Interviewer: The target is a DUF4364 domain-containing protein from Acidaminobacter, possibly just one domain of it.

Target sequence: MFFDDSRQQIEKKMLLLEGIALLKGPAHDILMDLMLRDGRMNYFEFTHCLGELKDSGLVQETGSSHYRLTERGENAILYFSDRVEEEALNALKTTAQALNTQAPAYTAEWSVYEGAQVLKLLHSERGLCLMLSMEDRKLGEAMAKAWSEQNKSALTALMNLLTDALFYPPEA

Starting minibinder: MDEDVAELLALIDALIDAPSEELPERLERLIRRIERRHGVRGEAEIERDPDDPDYYRIYIFLERRR

Predicted structure:
């Protein structure tokens, strides 16, 4: 299972297993956010470790890009937990707890406002609700994704498409 | 990019990142300018939470005029 791994590689794989356990079935972007913080590992190390844990049967992908431990993964934590420095594990636990209690601030939902189909772009901490008249489902889903992911360049491009349609409608 | 759209996105970013008492009024003026210049219907309802000065109840609605 870890036959050819260096001590550092084993420690990073064990940290990743612990992160998945602490977040309780996380989405890929949440897991990556946890593991890349504070220099625990870089993006290439994260991708490599996750891939190897999946290939070796310690981690399985569930649903759309969510991850959980298999029974083998849980056993690996039990048997190899001493391969992670206690301070590193405690820091990971603290960050994971903060992520578990943090509600996403950027959300989106569909609704009806005064008889119009609208996409609502929400920021819960500021009480912001941007309601956009939206008949194009594909455009609306792309905007919802860009907003939720805080992808400013994608949101800007999609807003330009929307406002062109609002300001300069095509002929009927 | 339309200048009014760019200003709208900048004001939204500012409301999220660094809210101030000036921003809601600037947003209302921007929405009224968009209505005049582009023939769209817009609404901006802005209400400050008296118990949380960093929280605004802001509704911005843009739709095509018929």
């Amino acid at each position: 299972m870890f036959f050819d791994d260096s001590r550092q590689q084993i420690e990073k794989k064990m940290l990743l297993l612990e992160g998945i356990a602490l977040l309780k079935g996380p989405a890929h972007d949440i897991l990556m956010d946890l593991m890349l913080r504070d220099g625990r590992m870089n993006y290439f190390e994260f991708t490599h470790c996750l891939g190897e844990l999946k290939d070796s049967g310690l981690v399985q992908e569930t649903g759309s890009s969510h991850y959980r431990l298999t029974e083998r993964g849980e056993n690996a934590i039990l048997y190899f937990s001493d391969r992670v420095e206690e301070e590193a594990l405690n820091a990971l636990k603290t960050t994971a707890q903060a992520l578990n209690t943090q509600a996403p601030a950027y959300t989106a939902e569909w609704s009806v406002y005064e008889g119009a189909q609208v996409l609502k772009l929400l920021h819960s901490e500021r009480g912001l609700c941007l309601m956009l008249s939206m008949e194009d489902r594909k455009l609306g889903e792309a905007m919802a994704k860009a907003w939720s992911e805080q992808n400013k360049s994608a949101l800007t491009a999609l807003m330009n498409l929307l406002t062109d349609a609002l300001f300069y409608p095509p002929e009927a | 990019m339309d200048e009014d759209v760019a200003e709208l996105l900048a004001l939204i970013d500012a409301l999220i990142d660094a809210p101030s008492e000036e921003l809601p009024e600037r947003l209302e003026r921007l929405i009224r300018r968009i209505e005049r210049r582009h023939g769209v219907r817009g609404e901006a309802e802005i209400e400050r939470d008296p118990d949380d000065p960093d929280y605004y109840r802001i509704y911005i609605f843009l739709e095509r005029r018929r």

Designer: All structures and mutation effects here are inferred from computed predictions, not measured.

Interviewer: Take M1P/G39N. Binder M1 rests against target T156 and N160, while G39 has no steady contact. Which way does binding move?

Designer: Upward: predicted binding improves, and this becomes the working design. P1 only grazes N160, N39 makes no lasting contact, and binder I16 now leans on target R126. The long methionine seems dispensable, but neither mutation can be credited alone.

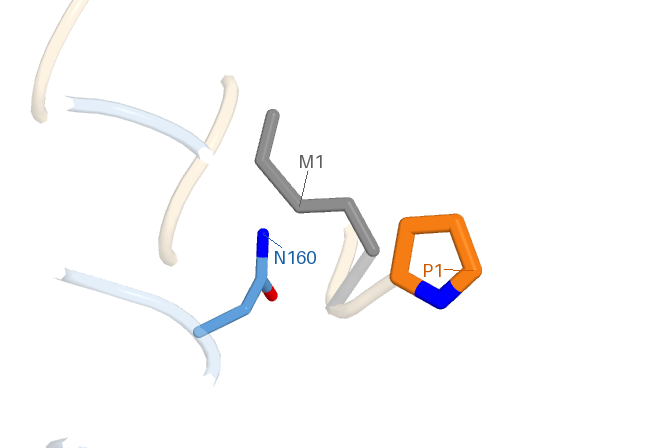
M1P near target N160, with the old binder overlaid on the new pose, the old side chain gray, the new one orange and target residues blue. Throughout, dashed lines are the polar contacts of just the one model drawn; some don't hold up in repeat predictions, and the text doesn't count them.

Interviewer: In L62V/R64E, binder L62 shares backbone hydrogen bonds with target M131 and S133 and touches L132, while R64 lies against target L166 and P169. Worse or better?

Designer: Worse, the prediction says. V62 keeps the backbone bonds but loses L132, and E64 only brushes L166. Both side chains are shorter, so lost packing is a likely cause.

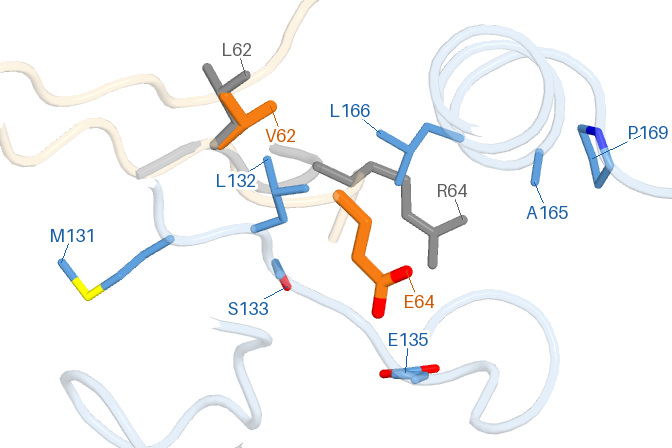
L62V/R64E with target M131, L132, S133, L166 and P169.

Interviewer: Binder D2 hydrogen-bonds with target N160, and Y56 pairs its backbone with target R126. With D2G/Y56F, would binding get stronger?

Designer: No, it is predicted to weaken. G2 hardly reaches N160, F56 pairs with target G127 instead, and binder I12 leaves target W147. Glycine may loosen the start of the first helix, though Y56F could also contribute.

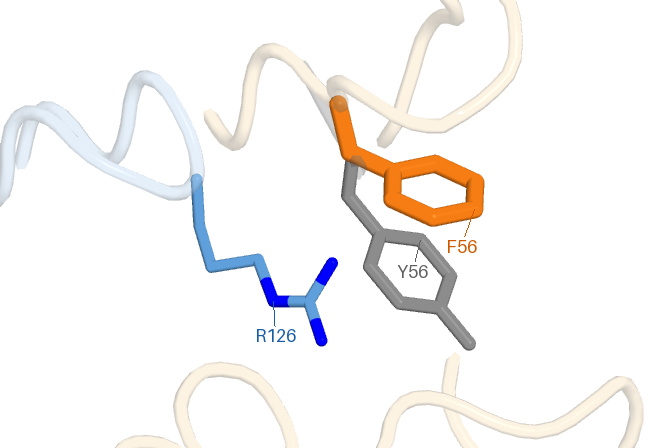
Y56F beside target R126.

Interviewer: Y59, on the binder's second strand, only skims target C129 and M131. What direction does Y59E take?

Designer: Predicted binding improves, and Y59E joins the working design. E59 just grazes C129. Elsewhere, binder V5 gains target L162 and F167 and binder D2 gains T163, while contacts with target N160, T156 and W147 go. Removing an underused ring may let the binder settle differently.

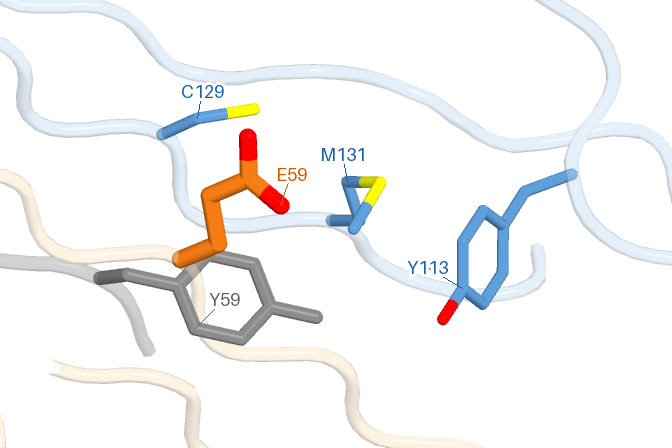
Y59E with target Y113, C129 and M131.

Interviewer: A10, in the binder's first helix, has no steady target contact. Is A10G better or worse?

Designer: Most likely neither, by the prediction, so it is not kept. G10 makes no contact either. Glycine usually destabilizes a helix, but no cost shows in this comparison.

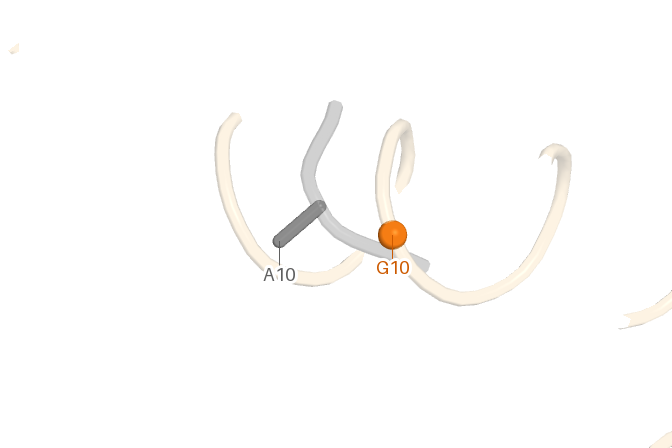
A10G, with no target residue close enough to draw.

Interviewer: Binder I12 sits against target L128, and E59 skims target C129. Would I12V/E59W strengthen binding?

Designer: No, the model expects it to weaken. V12 touches target W147 instead, and W59 covers target Y113, C129 and M131, but binder V5 loses target L162 and F167. That undoes some of the gains seen with Y59E, suggesting that a large ring at 59 is unhelpful, although I12V may share responsibility.

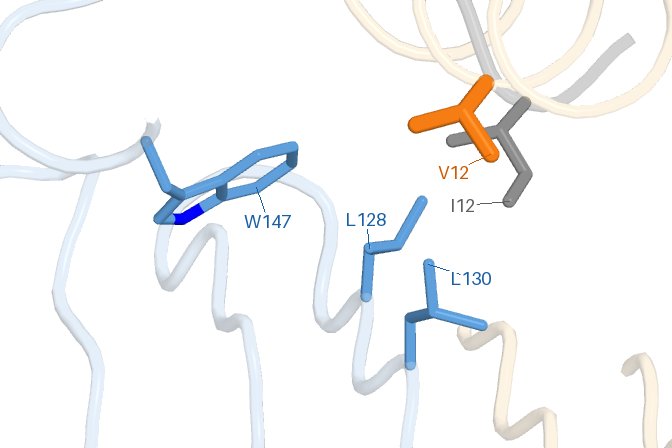
I12V with target L128, L130 and W147.

Interviewer: In A10G/E35D/G42A, none of the original binder residues has a steady target contact. Which way does binding go?

Designer: Up, in the prediction, and all three enter the working design. The new residues also stay clear of the target, while binder I12 regains target W147 and binder L15 and Y56 hydrogen-bond with R126. A10G alone was neutral, so the other mutations or the combination probably act indirectly.

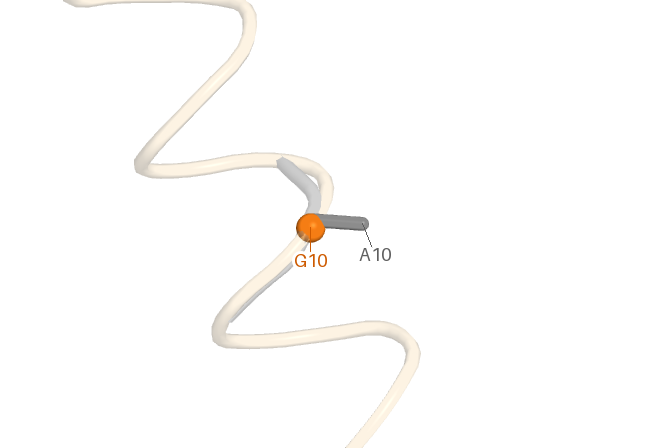
A10G, with the old binder overlaid on the new pose and no target residue near enough to show.

Interviewer: Binder P1 lightly touches target M159, N160 and T163, and D54 hydrogen-bonds with target R126. Is P1S/D54N worse or better?

Designer: Predicted binding is about level, so neither is kept. Both new residues lose touch with the target, suggesting that those loop contacts contribute little.

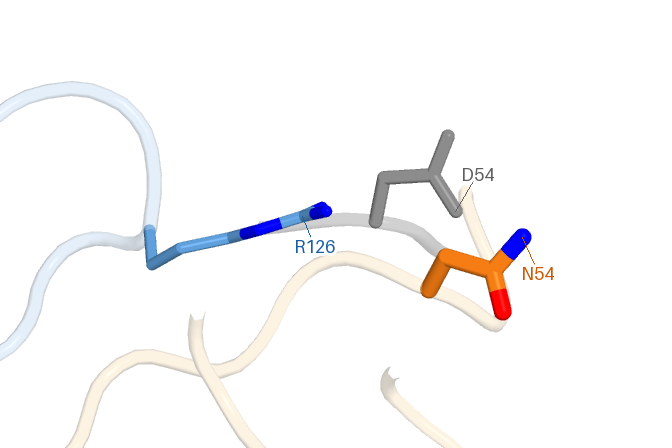
D54N beside target R126.

Interviewer: E25, in the binder's second helix, has no lasting target contact. Would E25R bind more strongly?

Designer: No, computed binding stays about the same, as does the working design. R25 finds no partner either, which probably explains why reversing the charge is tolerated.

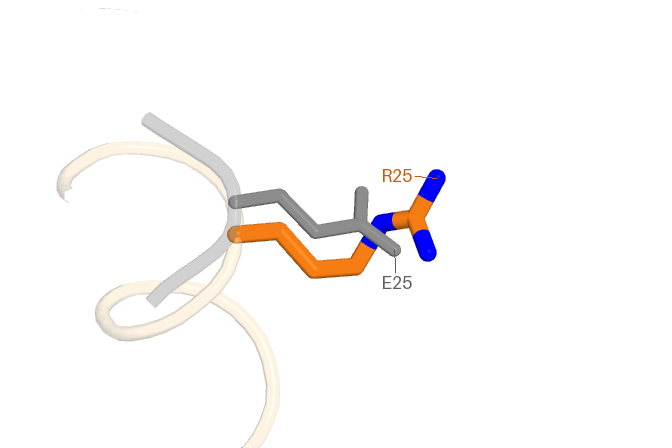
E25R, with no target residue within drawing range.

Interviewer: Binder L15 hydrogen-bonds with target R126. I60 pairs its backbone with target C129 and M131 and rests on L130. What is the direction for L15V/I60W?

Designer: Predicted binding deteriorates sharply. W60 still touches L130 but loses its backbone bonds, and V15 only grazes target R126 and L128. Tryptophan may be too bulky to let the strands meet edge to edge, although its effect is not separated from L15V.

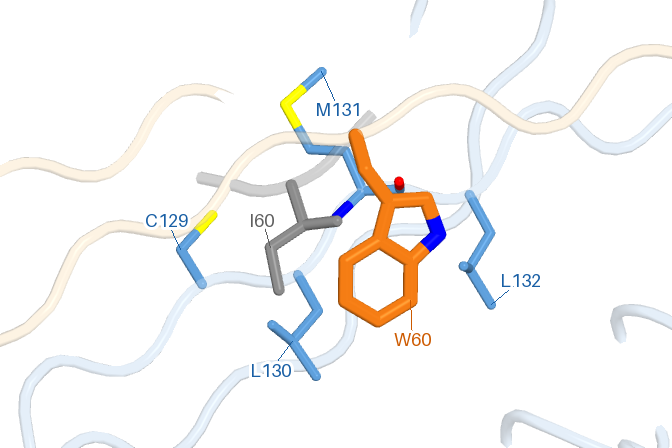
I60W with target C129, L130, M131 and L132.

Interviewer: Binder E59 skims target C129 and M131, while F61 lies across target Y113, V118, M131 and S133. Is E59K/F61N better or worse?

Designer: Much worse, as modelled. K59 still grazes C129, but N61 retains only M131. A small polar amide is a poor substitute for a ring covering a largely hydrophobic patch. That is the likelier explanation, though the charge reversal at 59 may matter too.

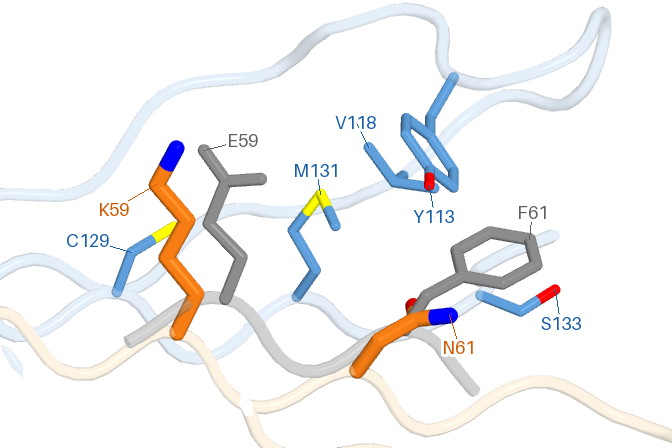
E59K/F61N with target Y113, V118, C129, M131 and S133.

Interviewer: R48, on the binder's first strand, has no steady target partner. Would R48Q strengthen binding?

Designer: No, binding is expected to stay about the same, and it is left out. Q48 makes no contact. Binder L15 and D54 lose their hydrogen bonds with target R126, apparently at little cost.

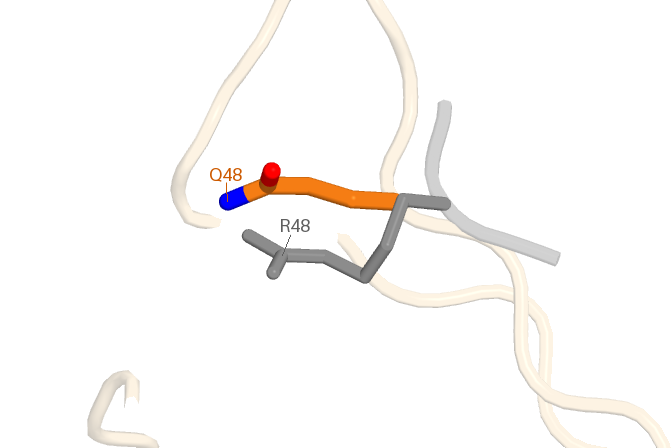
R48Q, with no target residue near enough to draw.

Interviewer: For P24V/H38R, binder P24 has no steady contact, and the loop residue H38 rests on target F167. Up or down?

Designer: Predicted binding improves, and both go into the working design. V24 stays off the target, and R38 only brushes F167. Binder D2 regains target T163 and binder D17 bonds with R126, but other contacts disappear. Replacing a proline might steady the second helix; the contacts offer no clear explanation.

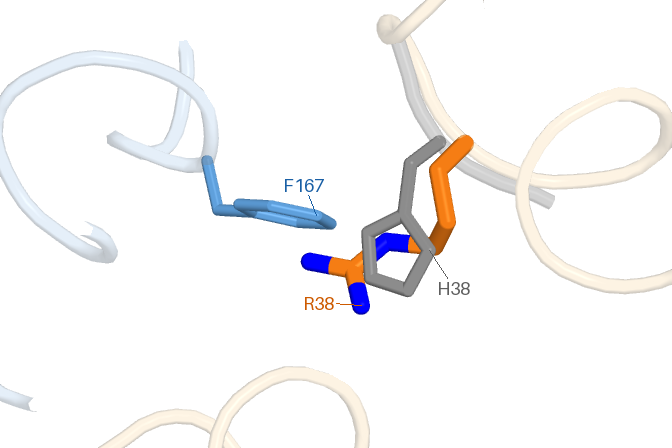
H38R beside target F167, with the old binder overlaid on the new pose.

Interviewer: Binder V40 touches target F167. L62, besides its backbone pairing, nestles against target L130, L132 and L166. Is V40H/L62A worse or better?

Designer: Far worse, according to the prediction. A62 keeps the backbone bonds but loses the side-chain packing, and H40 touches target L166 instead of F167. Both mutants that shorten L62 fare worse, suggesting that leucine's reach matters, though each carries another mutation.

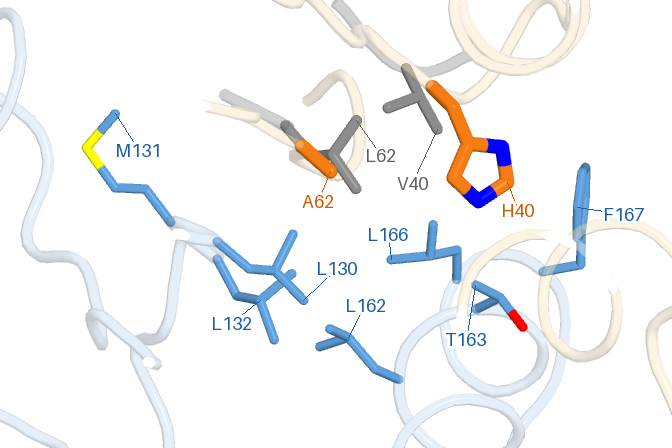
V40H/L62A with target L130, L132, L166 and F167.

Interviewer: Binder D13 has no steady contact, A18 grazes target R126, and I58 pairs with target G127 and C129 while touching L128. Would D13E/A18Y/I58V bind more strongly?

Designer: No, predicted binding is about unchanged, so none is adopted. E13 and Y18 make no steady contact, and V58 preserves both pairing and packing. Valine, branched and well suited to strands like isoleucine, seems sufficient here.

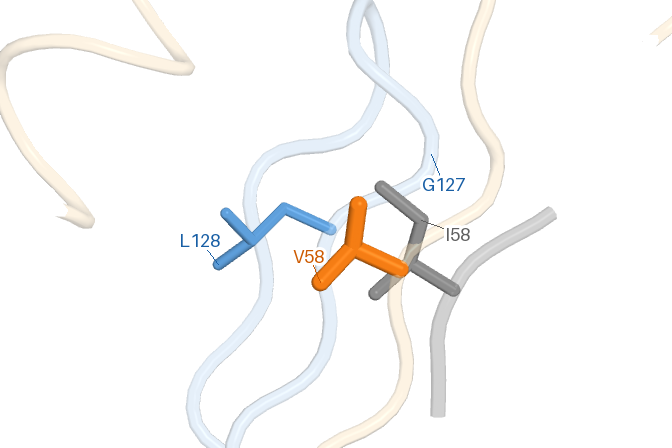
I58V with target G127 and L128.

Interviewer: In D13A/R38P/E45D, binder R38 brushes target F167, while D13 and E45 have no regular partners. Which direction?

Designer: No directional change is predicted, and the working design stands. None of the new residues holds a target contact. Arginine at 38 therefore looks unnecessary, although binder L62 newly touching target F167 might compensate.

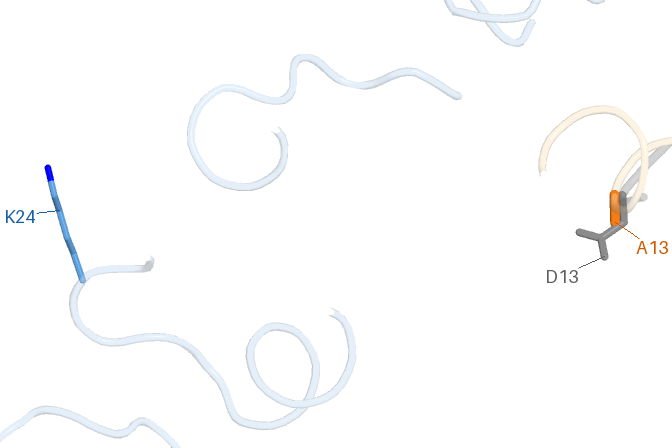
D13A near target K24.

Interviewer: Binder D13 still has no steady partner, and E43 sits near the like-charged target E114. Is D13F/E43D better or worse?

Designer: Worse, in the model. D43 no longer sits close to E114, and F13 meets target W147, K152 and L155. However, binder V5 loses target L162 and binder L9 loses L158. Since glutamate and alanine were tolerated at 13, the ring may be displacing the helix, though E43D cannot be excluded.

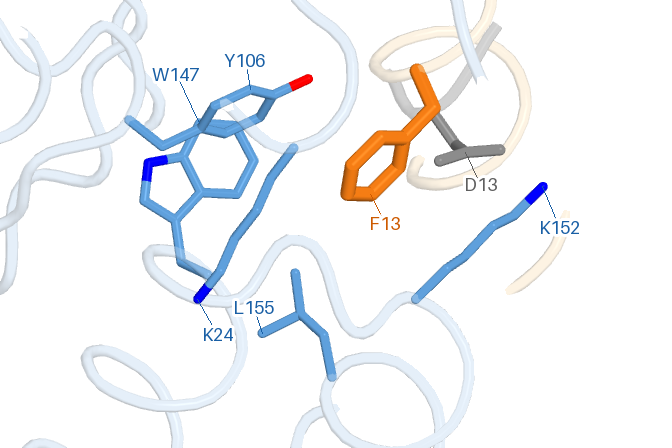
D13F with target K24, Y106, W147, K152 and L155.

Interviewer: Binder R38 skims target F167, and E63 touches and hydrogen-bonds with target S133. Would R38W/E63L make binding stronger?

Designer: No, it is predicted to stay about the same, so neither is kept. W38 rests on F167 and L63 reaches target Y113 and M131, but the pose shifts and binder P1 and D2 lose contacts. The gains and losses may cancel.

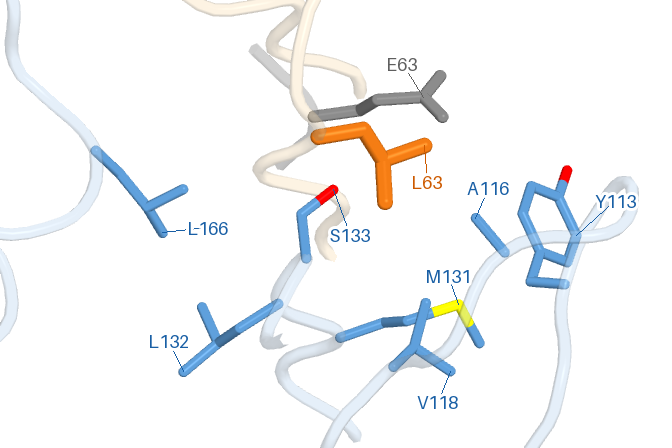
E63L with target Y113, A116, V118, M131 and S133.

Interviewer: Which design is best overall?

Designer: The one carrying M1P/A10G/P24V/E35D/H38R/G39N/G42A/Y59E. Its modelled interface is confident, and its predicted binding is far better than at the start.

Final sequence: PDEDVAELLGLIDALIDAPSEELVERLERLIRRIDRRRNVRAEAEIERDPDDPDYYRIEIFLERRR

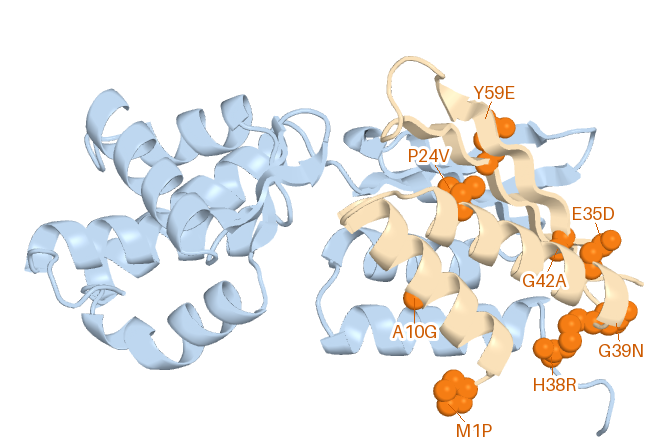
The final complex, with the target pale blue, the binder pale orange and side chains that differ from the start as orange spheres.

Interviewer: What does this target want from a binder?

Designer: The predictions favor a strand that pairs with the target's G127 to S133 stretch through the backbones of binder positions 58, 60 and 62. Its side chains should be hydrophobic and fit closely: isoleucine or valine at 58 against target L128, isoleucine at 60 against L130, phenylalanine at 61 over Y113, V118 and M131, and leucine at 62 against L130, L132 and L166. A long side chain at 64, here arginine, reaches target L166.

Alongside, the predictions favor nonpolar residues on the first helix: binder V5 and L9 against the target helix bearing L158, M159 and L162, I12 against L128 and W147, and I16 against Y106 and H123. Binder I34 and V40 help cover target F167. Glutamate is preferred to tyrosine at binder position 59, while 25, 38 and 48 look tolerant.

The predictions argue against shortening 62, making 61 small and polar, or putting large rings at 13, 59 or 60, though much of that evidence comes from combined mutations. They favor preserving the strand pairing and helix fit over adding bulk for extra contacts.